The target is a bacterial EthD domain-containing protein.

Target sequence: MIKVLLFVKRKDGLSREEFRARYESGHVPLAIAELEHLRRYARNFVRPVKGLPEPGFDVVTEFWFEDWEAWKATSAYALGETGRTLAEDEAVFMDRASMRFVVVDEHVSDVDAVRASASAGSA

Starting binder sequence: NIEELEQQLKILKKNLKRLKKQIKKAKGDPAERKKLKRRQRLIRKLIKRTEKELKKAKKKERRKKKQ

All structures and outcomes described here come from computation, and none has been measured experimentally.

## Step 1: Position 14

With arginine in place of Lys14, in the binder's first helix, predicted binding is about the same. The mutation preserves the positive charge, and neither version can be placed reliably on the target. The starting design remains the running best.

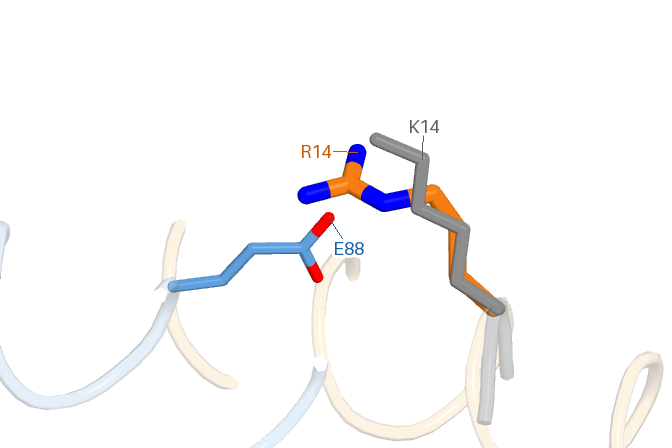
Arginine in place of Lys14 beside target Glu88, with the old side chain gray, the new one orange and the target blue. Here and below, any dashes link polar atoms that lie close in one sampled model; only those that persist from model to model count as bonds in the text.

## Step 2: Position 18

Lysine in place of Arg18, a turn further along, gives a poorer predicted binder and is dropped. Lysine keeps the charge but offers fewer hydrogen-bond donors. With no dependable model of either complex, the loss cannot be traced to a contact.

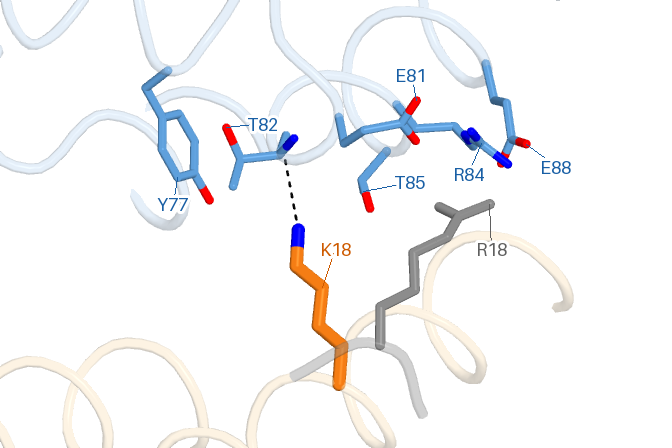
Lysine in place of Arg18, with target residues including Arg84, Thr85 and Glu88.

## Step 3: Position 11

Aspartate in place of Ile11 lowers computed binding, so isoleucine stays. Aspartate adds a charge to the first helix and is a poor helix former, but the binder's placement is too uncertain to show whether either matters.

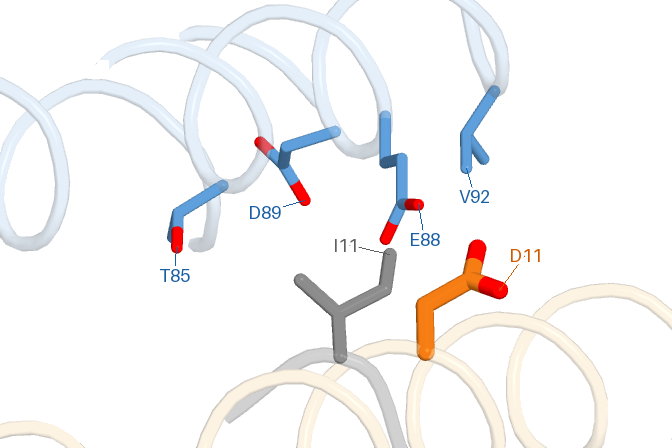
Aspartate in place of Ile11, with target Thr85, Glu88, Asp89 and Val92.

## Step 4: Positions 14 and 18

Histidine in place of Lys14 and glutamine in place of Arg18 bring a predicted loss. The pair removes two positive charges from the first helix without establishing a clear binding mode, and neither mutation is kept.

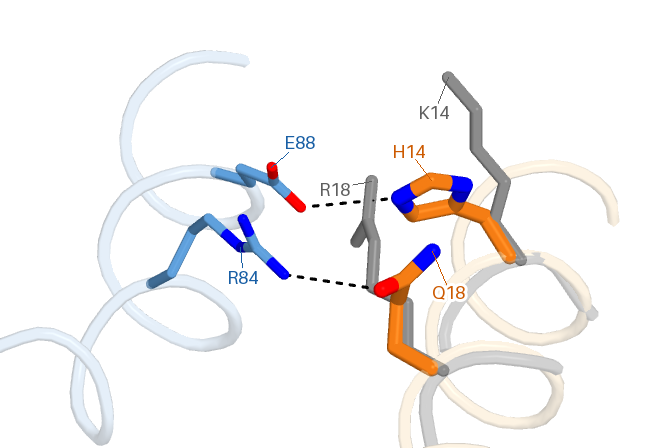
Histidine in place of Lys14 and glutamine in place of Arg18 near target Arg84 and Glu88, with the old binder overlaid on the new pose.

## Step 5: Positions 11 and 14

With asparagine in place of both Ile11 and Lys14, the design is predicted to bind more weakly and is set aside. Asparagine's low helix propensity may contribute, though there are no trustworthy contacts to consult.

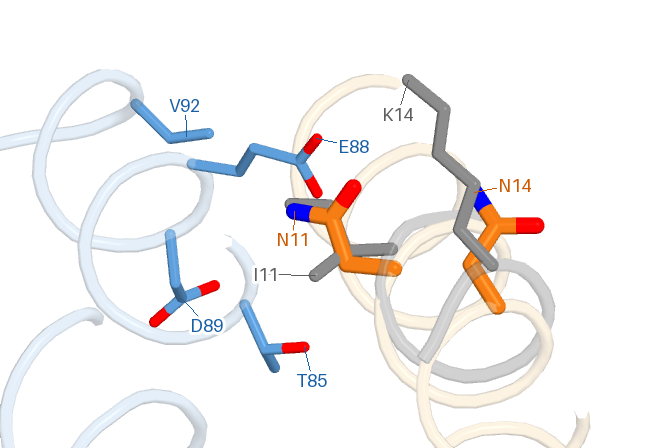
Asparagine in place of Ile11 and Lys14, with target Thr85, Glu88, Asp89 and Val92.

## Step 6: Position 43

Glutamate in place of Ile43, in the second helix, makes a poorer predicted binder. A hydrophobic side chain becomes acidic, but the complex remains too ill defined to explain the result. Isoleucine is retained.

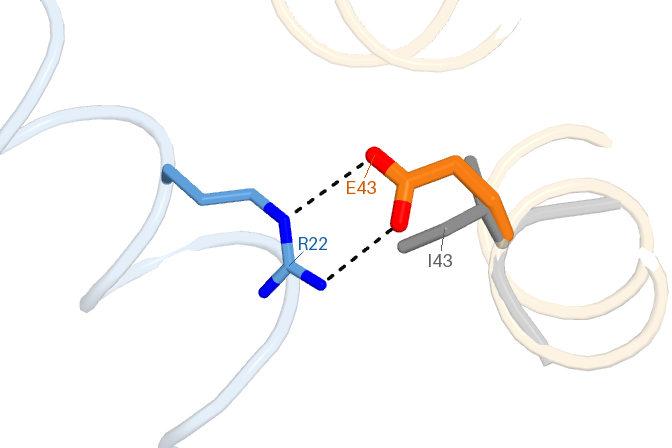
Glutamate in place of Ile43 near target Arg22, with the old binder overlaid on the new pose.

## Step 7: Positions 14 and 18

With leucine in place of Lys14 and methionine in place of Arg18, computed binding goes down. Polar and hydrophobic pairs have now both fared poorly here, suggesting that the original charges are useful, although no reliable structure confirms it. The starting design is still the running best.

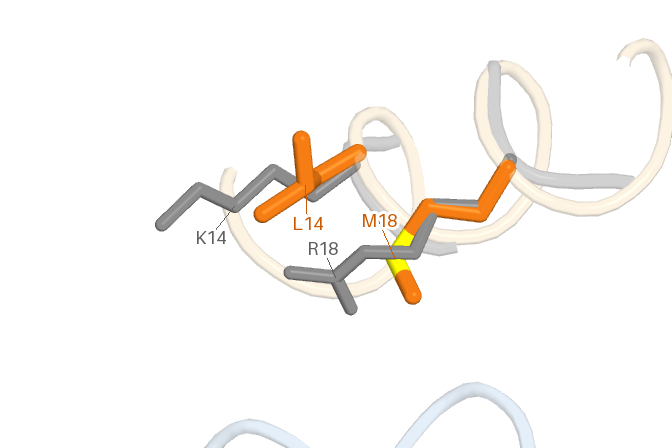
Leucine in place of Lys14 and methionine in place of Arg18, with the old binder overlaid on the new pose and no target residue near enough to draw.

## Step 8: Position 15

Histidine in place of Asn15 gives a predicted gain and becomes the running best. The binder now has a defined position, with His15 of its first helix lying against target Glu34 and Thr85 and hydrogen bonding to both. The ring offers more reach and packing surface than asparagine, which may let it anchor the helix.

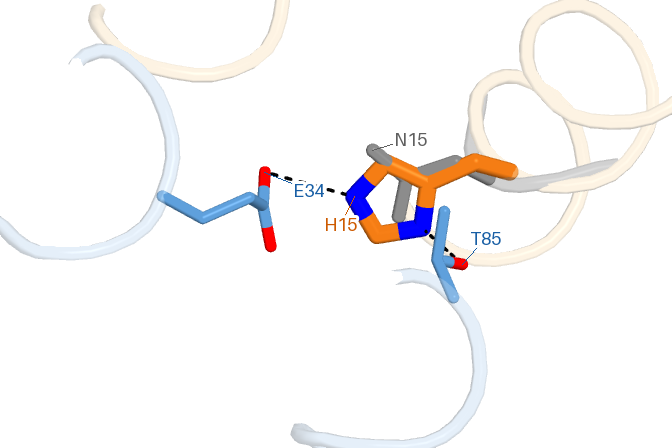
Histidine in place of Asn15, with target Glu34 and Thr85.

## Step 9: Position 49

Glutamine in place of Arg49 leaves computed binding essentially unchanged and is not adopted. From the second helix, arginine hydrogen bonds to the backbone of target Ser25 and rests against Pro29. Glutamine keeps neither contact, so these appear to contribute little.

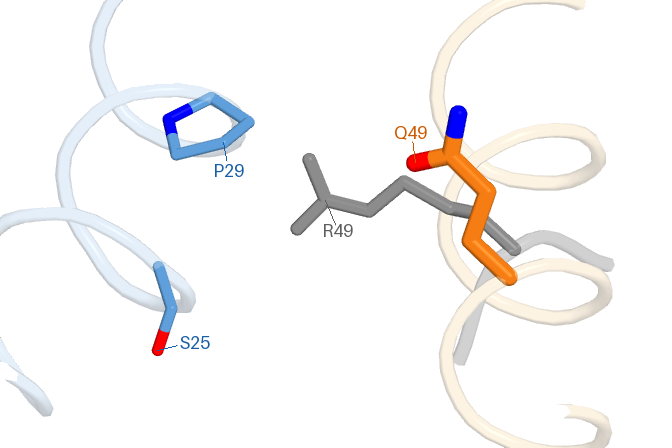
Glutamine in place of Arg49, with target Ser25 and Pro29.

## Step 10: Positions 11 and 12

Threonine in place of Ile11 and glutamine in place of Leu12 cause a large predicted loss and are discarded. Beforehand, Ile11 only grazes target Thr85, Glu88, Asp89 and Val92, and Leu12 just reaches target Leu30. Afterward, the binder has no settled position. These hydrophobic residues may support the interface or the binder's fold more than their light contacts suggest, but their effects cannot be separated.

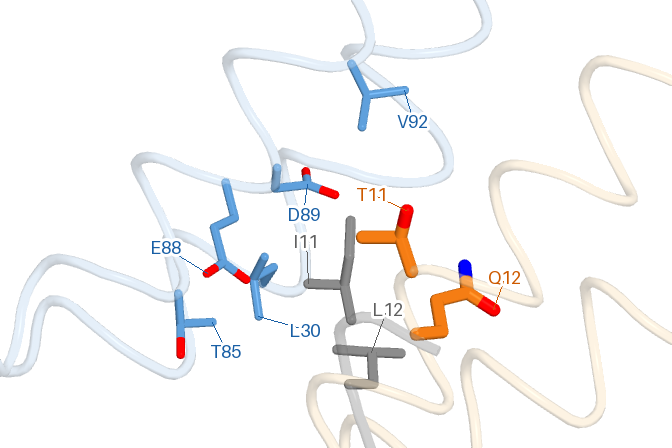
Threonine in place of Ile11 and glutamine in place of Leu12, with target Leu30, Thr85, Glu88, Asp89 and Val92.

## Step 11: Position 4

With leucine in place of Glu4, the design is predicted to bind more tightly and becomes the running best. Glutamate makes no lasting contact, whereas leucine nestles against target Leu14 and Arg22, probably burying nonpolar surface near the start of the first helix. Binder Asn1 also gains a hydrogen bond to target Glu18, and binder Gln8 now lies against target Arg22.

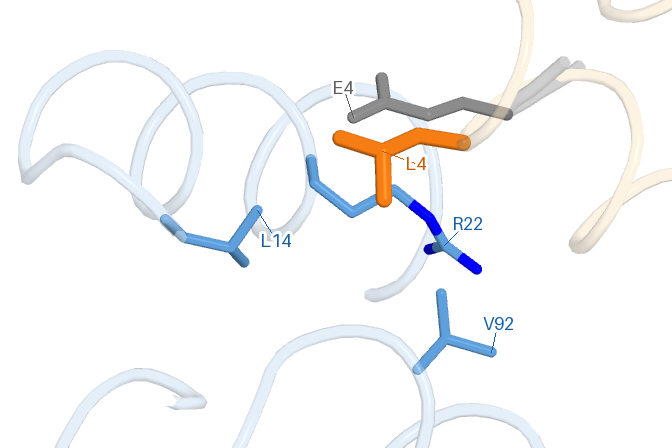
Leucine in place of Glu4, with target Leu14, Arg22 and Val92.

## Step 12: Position 8

Histidine in place of Gln8 raises computed binding and is carried forward. Both side chains reach from the first helix to contact target Arg22 and Gly26 and hydrogen bond to the Gly26 backbone. Histidine adds hydrogen bonds to target Arg22 and Asp89. Its ring can both donate and accept, which plausibly suits a site with basic and acidic neighbors.

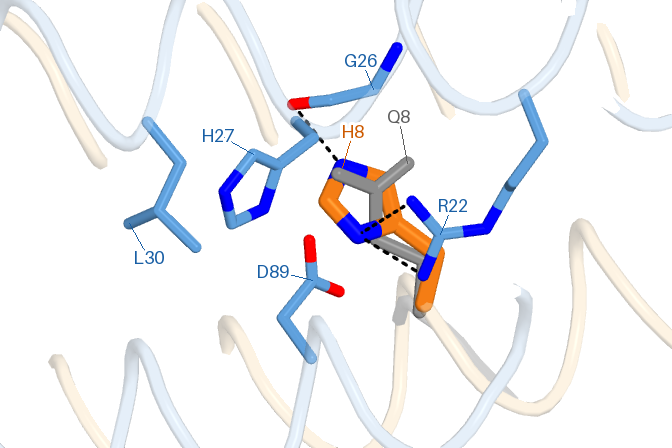
Histidine in place of Gln8, with target Arg22, Gly26, His27, Leu30 and Asp89.

## Step 13: Position 53

Arginine in place of Glu53, in the second helix, makes no appreciable difference to predicted binding. Glutamate only brushes target Ser25, while arginine lies against it and forms hydrogen bonds with it, including to its backbone. Added contacts therefore need not improve a design, and Glu53 stays.

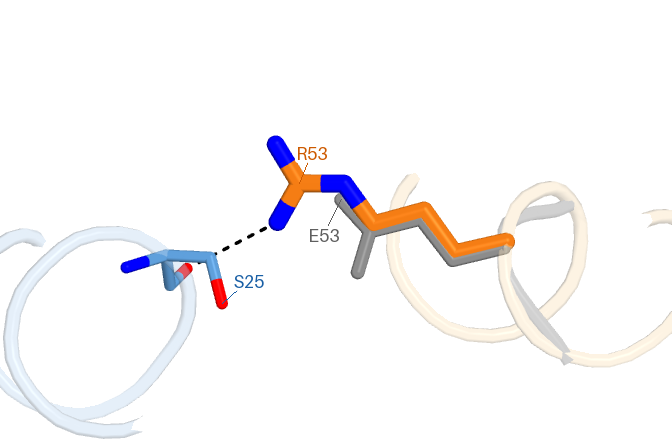
Arginine in place of Glu53, with target Ser25.

## Step 14: Position 53

With glutamine in place of Glu53, computed binding holds level and the running best is unchanged. The amide skims target Ser25 much as the acid does. Negative, positive and neutral side chains all fare alike here.

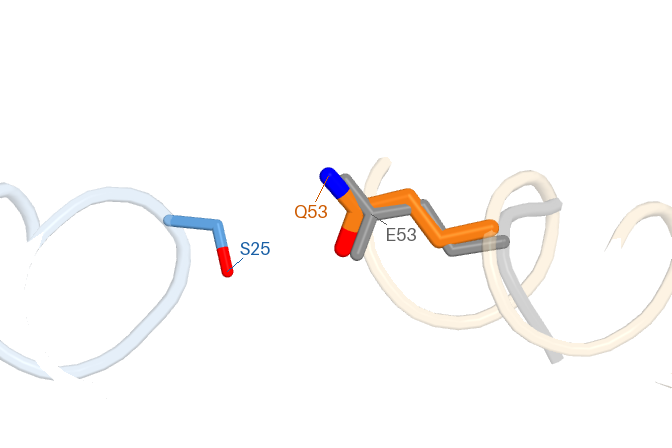
Glutamine in place of Glu53, with target Ser25.

## Step 15: Positions 39 and 42

Lysine in place of Arg39 and methionine in place of Leu42 yield a better predicted binder, and both second-helix mutations are kept. Lysine retains arginine's packing against target Glu34 and its hydrogen bond to Tyr77, but loses the salt bridge to Glu34 and the hydrogen bond to the Ala33 backbone. Methionine extends leucine's contact with target Ala33 to Ile32. Broader packing could offset the lost polar contacts, but neither mutation is tested alone.

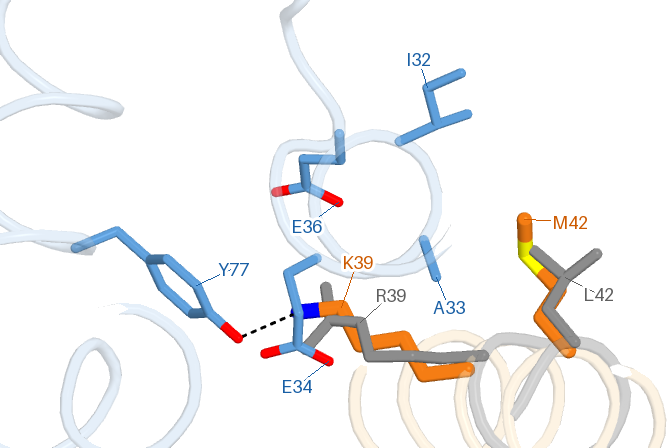
Lysine in place of Arg39 and methionine in place of Leu42, with target Ile32, Ala33, Glu34, Glu36 and Tyr77.

## Step 16: Positions 22 and 43

Alanine in place of Gln22 and threonine in place of Ile43 produce a predicted gain and join the running best. Position 22, in the first helix, has no stable target contact in either form, and threonine gives up isoleucine's marginal contact with target Leu30 and Ala33. Elsewhere, binder Leu12 settles against target Leu30, while binder Met42 leaves target Ile32. The helices may sit a little differently, but the mutated residues' own contacts do not explain the gain.

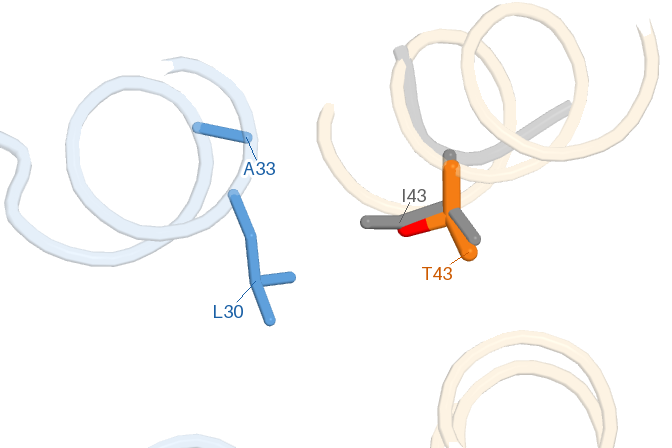
Threonine in place of Ile43, with target Leu30 and Ala33.

## Step 17: Position 31

Lysine in place of Ala31 is neutral for predicted binding and is not retained. Neither side chain engages the target from this part of the second helix, so the added charge presumably finds no partner.

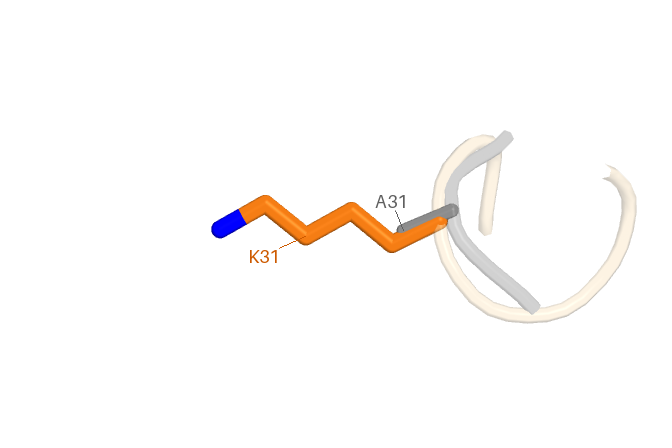
Lysine in place of Ala31, with no target residue near enough to draw.

## Step 18: Positions 35 and 46

Arginine in place of Lys35 and isoleucine in place of Leu46 leave computed binding about where it is, and the running best stands. Both second-helix mutations conserve chemistry and contacts: position 35 still meets target Glu36, and position 46 still meets target Pro29 and Leu30. Binder Met42 regains its contact with target Ile32 without evident benefit.

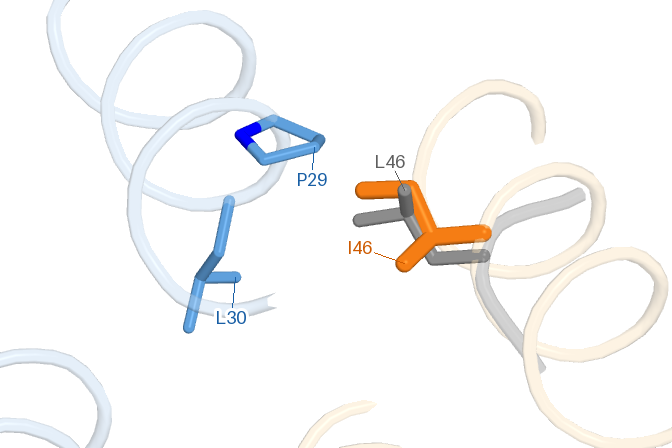
Isoleucine in place of Leu46, with target Pro29 and Leu30.

## What the predictions favor

The best design overall comes from step 16 and is a far better predicted binder than the start, with a confidently modelled interface. Its mutations introduce Leu4, His8, His15, Ala22, Lys39, Met42 and Thr43.

Final binder sequence: NIELLEQHLKILKKHLKRLKKAIKKAKGDPAERKKLKRKQRMTRKLIKRTEKELKKAKKKERRKKKQ

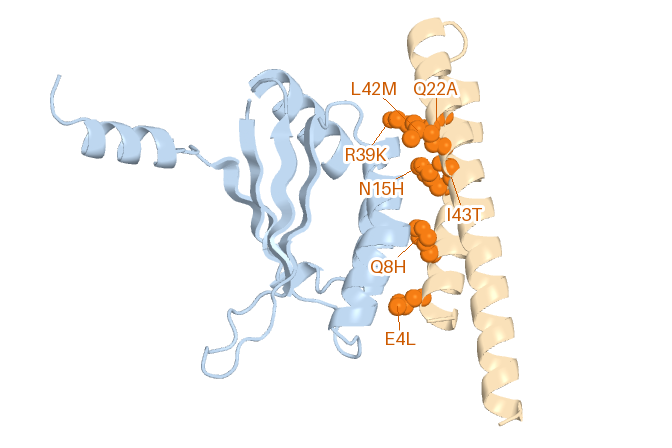
The final complex, with the target pale blue, the binder pale orange and side chains that differ from the start as orange spheres.

On the binder's first helix, the predictions favor three individually supported choices: a hydrophobic leucine at position 4 against target Leu14 and Arg22, a histidine at 8 hydrogen bonding to target Arg22, Gly26 and Asp89, and a histidine at 15 bridging target Glu34 and Thr85. Hydrophobic Ile11 and Leu12 lie between the histidines, against target Asp89 and Leu30 respectively. Binder Lys14 and Arg18 both form salt bridges with target Glu88 in the final model. In the starting design, lysine and arginine serve about equally at 14, while arginine is preferred at 18, where it ultimately also hydrogen bonds to target Thr85 despite the nearby positive charge of target Arg84.

On the second helix, the favored design presents basic residues at 35 and 39 to the target's acidic Glu34 and Glu36 patch, with Lys39 forming a salt bridge to Glu36 and a hydrogen bond to target Tyr77. Hydrophobic residues at 42 and 46 cover target Pro29, Leu30 and Ala33. Ala22 and Thr43 are supported only as a pair, as are Lys39 and Met42.

The predictions argue against polar replacements at 11 or at 11 and 12 together, against removing both positive charges at 14 and 18, and, at least in the starting design, against glutamate at 43. The mutations tried at 31, 49 and 53 make little difference to computed binding.